Engineer: Which part of the target does the binder cover?

Analyst: The target is a bacterial DUF3883 domain-containing protein. The binder, a nanobody, covers several strands, an adjoining helix and nearby loops, where hydrophobic side chains lie beside charged ones. Structures and outcomes here all come from computation, with no assay behind them.

Engineer: The target sequence is: MSEWSTRSLSIEARNQSLGEAGEQFVLNFERARPIHAGRDALAEHIEQVSATVGPSAGFDIRSFEASGADRVIEVKTNKYGKNTPFFVSPNELRFSRDNAAHYFLYQIFRFRSGPRVFALQGHLAESCVLAPSAFVARPF

The starting nanobody, numbered sequentially, is: EVKLVESGGGLVQPGGSLRLSCAASGSISSLLSIGWYRQTPGKQRDLVADISNTGVLYYGDSVKGRFTISRDNTKNTVYLQMNSLKPEDTAVYYCYGESRTLDDYWGQGTQVTVSS

Co-folded model of the target and the binder:
Amino acid sequence: MSEWSTRSLSIEARNQSLGEAGEQFVLNFERARPIHAGRDALAEHIEQVSATVGPSAGFDIRSFEASGADRVIEVKTNKYGKNTPFFVSPNELRFSRDNAAHYFLYQIFRFRSGPRVFALQGHLAESCVLAPSAFVARPF
Amino acid sequence: EVKLVESGGGLVQPGGSLRLSCAASGSISSLLSIGWYRQTPGKQRDLVADISNTGVLYYGDSVKGRFTISRDNTKNTVYLQMNSLKPEDTAVYYCYGESRTLDDYWGQGTQVTVSS
């Protein structure tokens, strides 16, 4: 198992490190895709937006289809199976609806033992079972 | 895993038509996209047309208006209708699919030759 896995890290610290590693994995994979399709120039423009703009960008990586159209990617990373639940915010859900033609969510699973990817495309409500996990409260 | 098998290539005169078929061994609805590339000797493969799982279409500029991509999910088959064929359309045509696991699948290729 990789040196990333350690019991001495807090759960929050391990989750942040896992998320960073997952985004790097996807960035590297996406940079290879345009080359595979014979479009090396597109690889130059692939950007880890979460790093350059920050977490408020609404997605993690800007990539491209072989056609040159945008592919905007949200990355969720875990060390368990494909069916592991992941969290989405109302903003992320809305972003997936408003950008459905170009939106992808890449779930990286079994990260420590051999990373695998499962991609969801489009509005997340069309491909996910959603359950509420938090509420915003206001007094009367 | 998806296996893609092309058919329908052949020799045709300029101005003629051909219909290529790509049969998939697995459900094509499980792919993020499926479509066609073509390659002439000594050149890189060019994207000809594709159709995404959500129905978004793309056509290369040189084929737009002449070629039509379509799919039949009940037959697990994607079609490329090629009309008004020109000598520059001569190439090996490959069916191509991108899976939800981000694997790329390629067919064996089928030759299309447009010649008088």

Does swapping the binder's leucine 32 to glutamine leave the target bound more firmly?

Analyst: No, less firmly, by prediction. Leu32 in CDR1 rests against the target's Phe104, Ala119 and Gln121. Glutamine yields no reliable pose, and its polar amide probably suits this largely hydrophobic patch poorly.

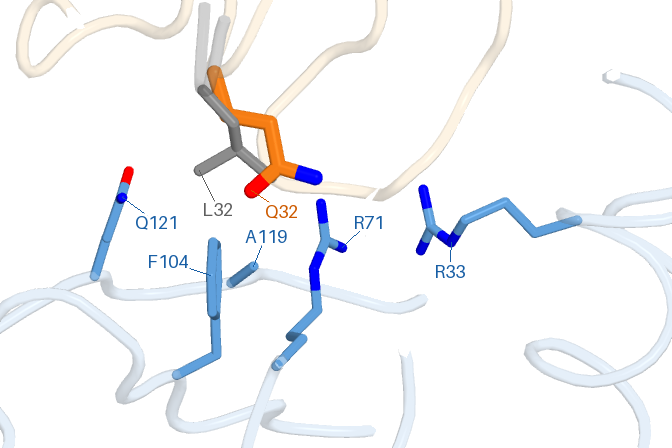
Leucine 32 to glutamine near the target's Phe104, Ala119 and Gln121, with the old side chain gray, the new one orange and target residues blue. Dashes in these pictures mark polar contacts in a single prediction; the description keeps to bonds found in a majority of the models.

Engineer: Would glutamate 98 to asparagine bind better or worse than the starting design?

Analyst: Worse, in the prediction. Glu98 in CDR3 forms salt bridges with the target's Arg33 and Arg71, despite lying near the target's like-charged Glu65. The variant cannot be placed confidently. Shorter and neutral, asparagine presumably cannot hold the two arginines.

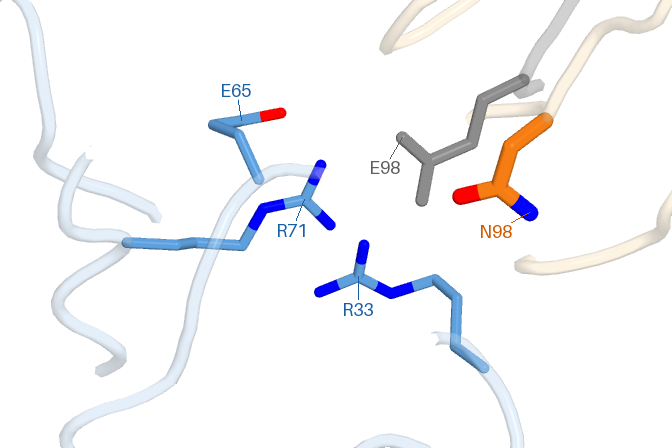
Glutamate 98 to asparagine, with the target's Arg33, Glu65 and Arg71.

Engineer: What's the outcome of leucine 32 to aspartate?

Analyst: A predicted reduction in binding. Leucine's packing gives way to an uncertain pose. Burying a carboxylate against the target's Phe104 and Ala119 would mean shedding water for little return.

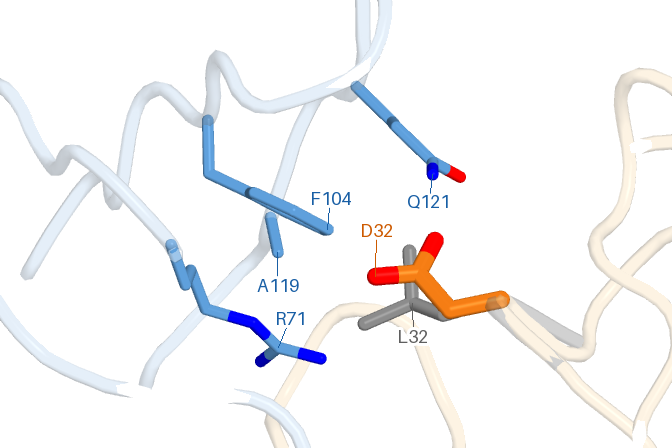
Leucine 32 to aspartate, overlaid on the earlier pose, with the target's Phe104, Ala119 and Gln121.

Engineer: Does arginine 100 to glutamine reduce affinity?

Analyst: No, it raises predicted affinity, and this becomes the best design so far. Both residues, in CDR3, lie against the target's Phe118 and hydrogen bond to the backbone of Ala119, including a backbone-to-backbone bond. The unchanged contacts don't explain the gain, though arginine's charge is evidently dispensable.

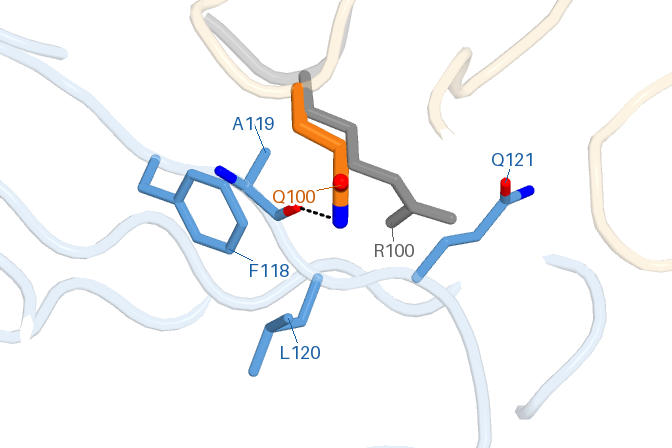
Arginine 100 to glutamine, with the target's Phe118 and Ala119.

Engineer: Assess whether leucine 32 to methionine damages binding.

Analyst: It does; predicted binding suffers badly. Leucine here packs against the target's Phe104 and Ala119, while methionine gives no dependable pose. Hydrophobicity alone seems insufficient, perhaps because a flexible, unbranched chain fills the space less well.

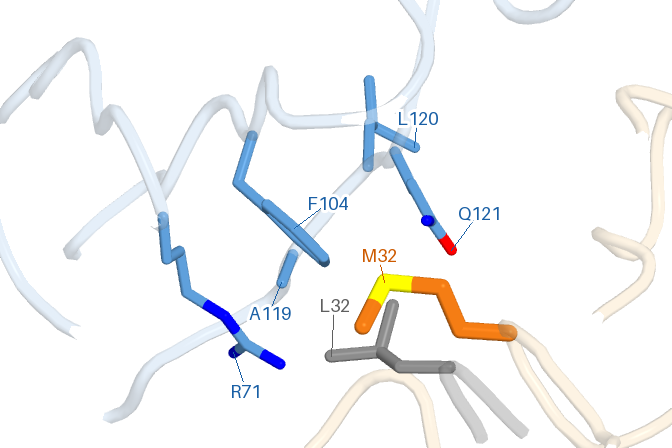
Leucine 32 to methionine, with the target's Phe104, Ala119 and Gln121.

Engineer: Does the binder's aspartate 104 to tyrosine hold the target more firmly?

Analyst: Yes, more firmly, as modelled. Asp104 in CDR3 only grazes the target's Pro34 and Ile35, whereas tyrosine packs against Ile35. Either the added packing or the removal of a charge beside nonpolar residues could help. Tyr104 joins Gln100 in the best design so far.

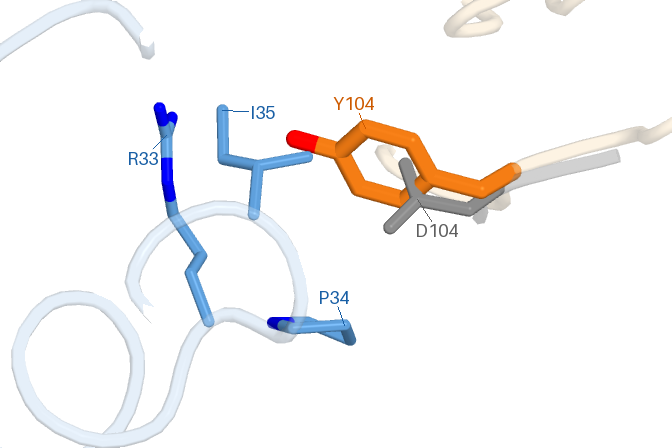
Aspartate 104 to tyrosine, with the target's Arg33, Pro34 and Ile35.

Engineer: Would leucine 32 to glutamate bind better or worse than that design?

Analyst: Far worse, by prediction. Leucine sits against the target's Phe104, and with glutamate no convincing pose emerges. As with aspartate, a charge probably fits badly beside that ring.

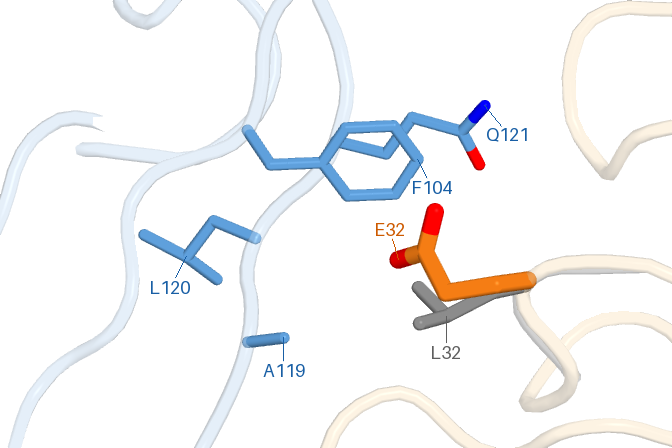
Leucine 32 to glutamate, overlaid on the earlier pose, with the target's Phe104, Ala119 and Gln121.

Engineer: What comes of tyrosine 58 to asparagine?

Analyst: No meaningful shift in predicted binding. Tyr58 in CDR2 leans on the target's loop residue Ser67. Asparagine keeps that contact and adds a hydrogen bond, which may simply replace one to water. Tyrosine stays.

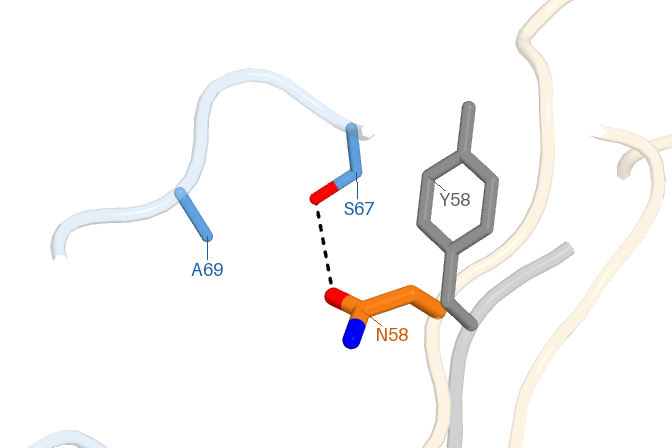
Tyrosine 58 to asparagine, with the target's Ser67 and Ala69.

Engineer: Does glutamate 98 to aspartate reduce affinity?

Analyst: Yes, predicted affinity drops sharply. Aspartate keeps the charge that pairs with the target's Arg33 and Arg71, yet the pose becomes unreliable. Like asparagine, it is one carbon shorter than glutamate, which suggests that reach matters.

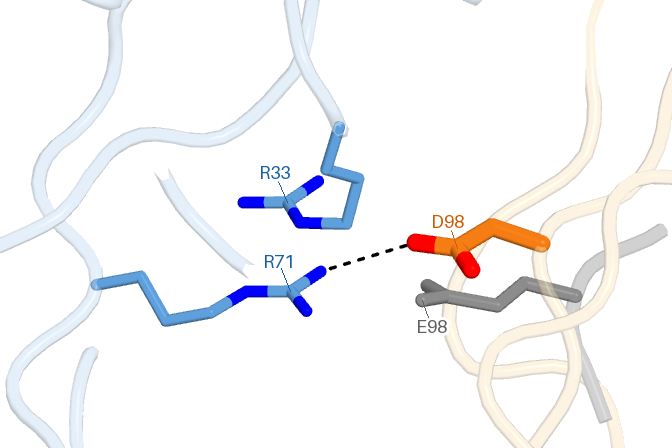
Glutamate 98 to aspartate, with the target's Arg33 and Arg71.

Engineer: Assess whether the binder's tyrosine 104 to leucine damages binding.

Analyst: It doesn't; predicted binding is stable. Leucine loses tyrosine's packing on the target's Ile35 and makes no consistent contact. The earlier gain may therefore owe more to removing aspartate than to adding a ring. Tyrosine is retained.

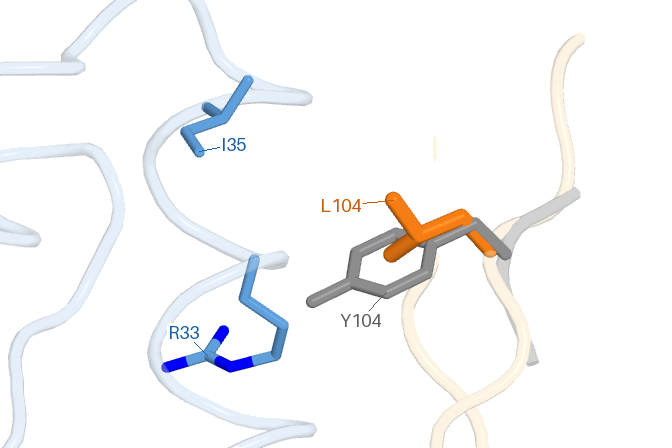
Tyrosine 104 to leucine, with the target's Arg33 and Ile35.

Engineer: Does leucine 32 to phenylalanine leave the target bound more firmly?

Analyst: No, about as firmly, in the prediction. Leucine touches the target's Phe104, and phenylalanine also reaches Ala119 and Gln121. Other contacts trade off: the binder's Asn53 gains a hydrogen bond to Gln121, for example, while its Thr54 loses packing there. A rigid hydrophobic ring seems an acceptable substitute, but leucine stays.

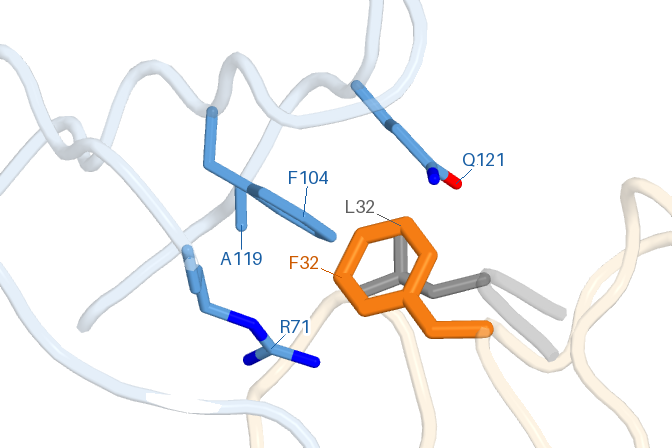
Leucine 32 to phenylalanine, with the target's Phe104, Ala119 and Gln121.

Engineer: Would tyrosine 58 to serine bind better or worse?

Analyst: Neither; the prediction is about the same, so tyrosine remains. Serine only brushes the target's Ser67, where the ring packed. Together with the asparagine variant, this suggests the contact contributes little.

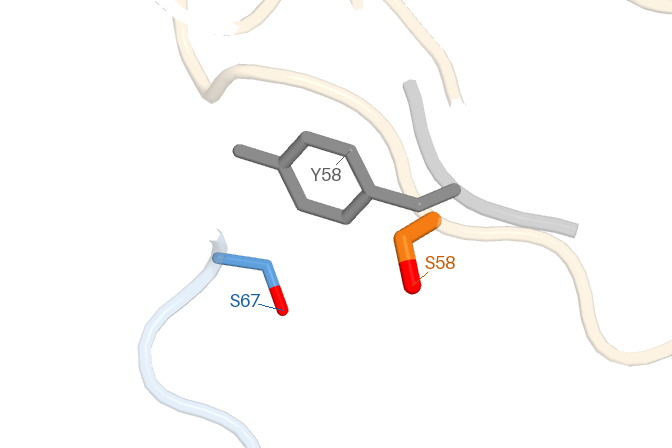
Tyrosine 58 to serine, with the target's Ser67.

Engineer: What's the outcome of threonine 101 to proline?

Analyst: A large reduction in predicted binding, with no trustworthy pose. Thr101 in CDR3 makes only light contact with the target's Val117 and Phe118. Proline, however, restricts the backbone and lacks an amide hydrogen, so it may distort the loop where the binder's Gln100 pairs with the target's Ala119.

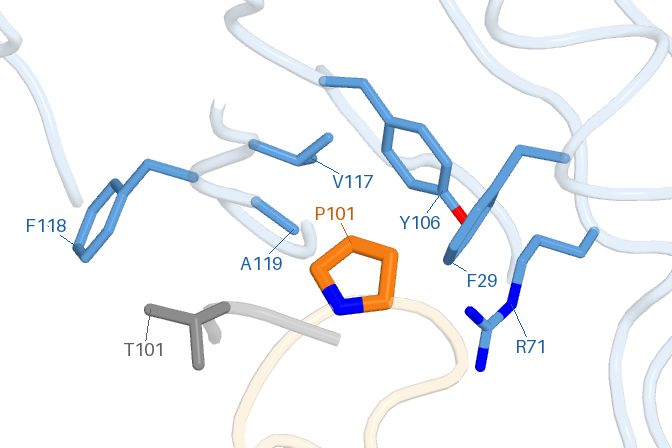
Threonine 101 to proline, overlaid on the earlier pose, with the target's Val117, Phe118 and Ala119.

Engineer: Does glutamine 100 to tryptophan reduce affinity?

Analyst: Yes, predicted affinity falls steeply. Glutamine packs against the target's Phe118 and bonds to the Ala119 backbone, while tryptophan leaves the pose unresolved. Arginine and glutamine are both flexible and slender, so a broad, rigid ring may obstruct the close approach of the two backbones.

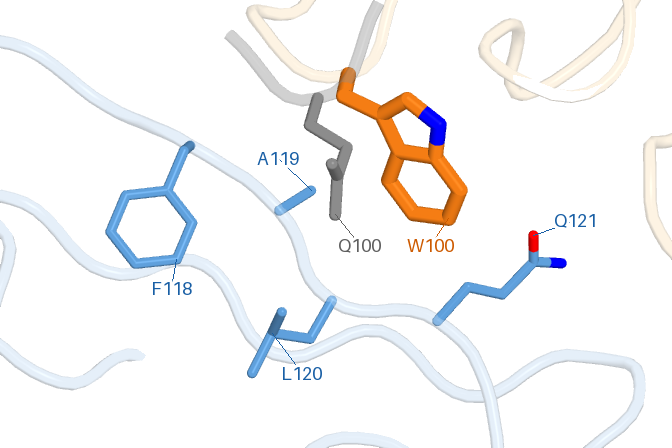
Glutamine 100 to tryptophan, with the target's Phe118, Ala119 and Leu120.

Engineer: Assess whether serine 52 to lysine damages binding.

Analyst: It doesn't; predicted binding improves. Ser52 in CDR2 scarcely meets the target's Gln121, whereas lysine forms a salt bridge with the target's Glu65. That plausibly helps, especially as the binder's Glu98 lies near the same negative charge. Elsewhere, the binder's Leu32 gains packing and a backbone hydrogen bond with Gln121, while a few loop contacts are exchanged or lost. Lys52 joins the best design so far.

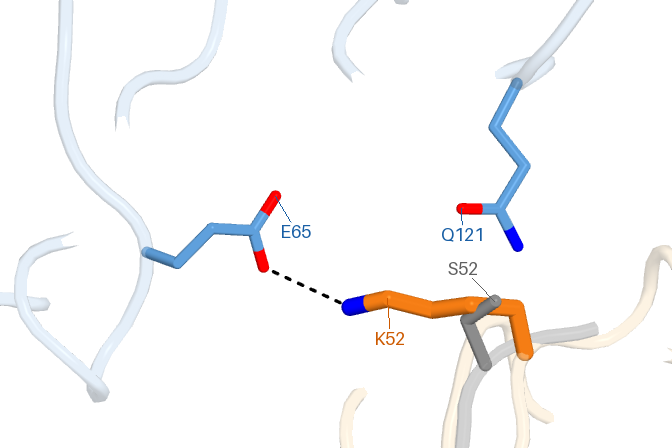
Serine 52 to lysine, with the target's Glu65 and Gln121.

Engineer: Does valine 56 to threonine leave the target bound more firmly?

Analyst: No, just as firmly, as modelled. Neither residue at this CDR2 position keeps a steady contact with the target, so the new hydroxyl probably has little to act on. Valine stays.

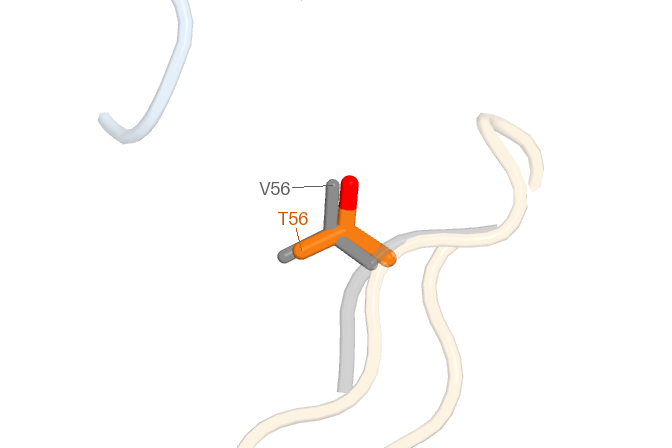
Valine 56 to threonine, with no target residue near enough to draw.

Engineer: Would threonine 101 to serine bind better or worse?

Analyst: Neither; predicted binding is about the same, and threonine is kept. Both just skim the target's Val117. The methyl group seems dispensable, which fits a backbone explanation for proline's effect.

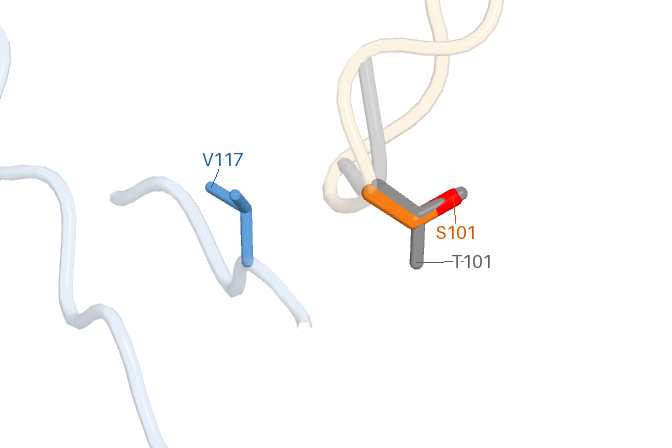
Threonine 101 to serine, with the target's Val117.

Engineer: What's the outcome of returning the binder's tyrosine 104 to aspartate?

Analyst: A predicted reduction. In the current design, tyrosine packs against the target's Arg33 and hydrogen bonds to it. Aspartate only grazes Arg33, Pro34 and Ile35, and the binder's Leu32 and Asn53 lose their hydrogen bonds to the target's Gln121. Since leucine served about as well as tyrosine earlier, aspartate itself looks like the liability.

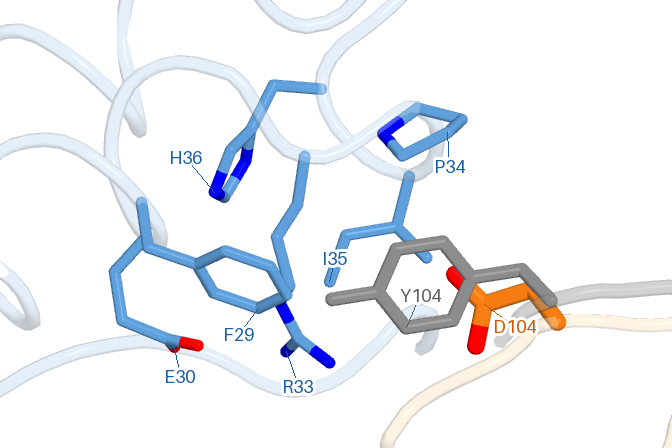
Tyrosine 104 to aspartate, with the target's Arg33, Pro34 and Ile35.

Engineer: Which design is best overall?

Analyst: The one carrying arginine 100 to glutamine, aspartate 104 to tyrosine and serine 52 to lysine. It is predicted to bind far better than the start, though its modelled interface is only moderately confident.

Its sequence is: EVKLVESGGGLVQPGGSLRLSCAASGSISSLLSIGWYRQTPGKQRDLVADIKNTGVLYYGDSVKGRFTISRDNTKNTVYLQMNSLKPEDTAVYYCYGESQTLDYYWGQGTQVTVSS

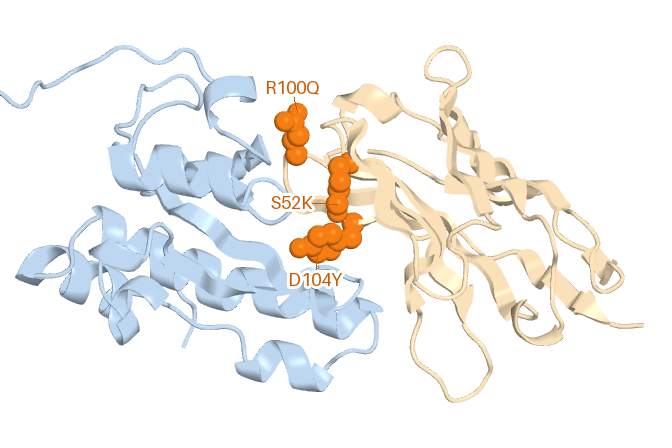
The whole final complex, with the target pale blue, the binder pale orange and the side chains that differ from the start as orange spheres.

Engineer: What does this target want from a binder?

Analyst: The predictions favor leucine or phenylalanine at binder position 32, against the target's Phe104, Ala119 and Gln121. They favor glutamate at 98, reaching the target's Arg33 and Arg71, and lysine at 52, pairing with its Glu65. At 100 they favor slender, neutral glutamine, with the backbone bonded to the target's Ala119, and at 104 an uncharged residue such as tyrosine or leucine.

The binder's Leu102 also packs on the target's Phe29, Tyr106 and Val117, and framework residues touch its Arg39, Ala66 and Ser67, but no variant tests those binder positions. Positions 56 and 58 tolerate the swaps tried, and 101 accepts serine. The predictions argue against glutamine, acidic residues or methionine at 32, shorter side chains at 98, tryptophan at 100, proline at 101 and aspartate at 104.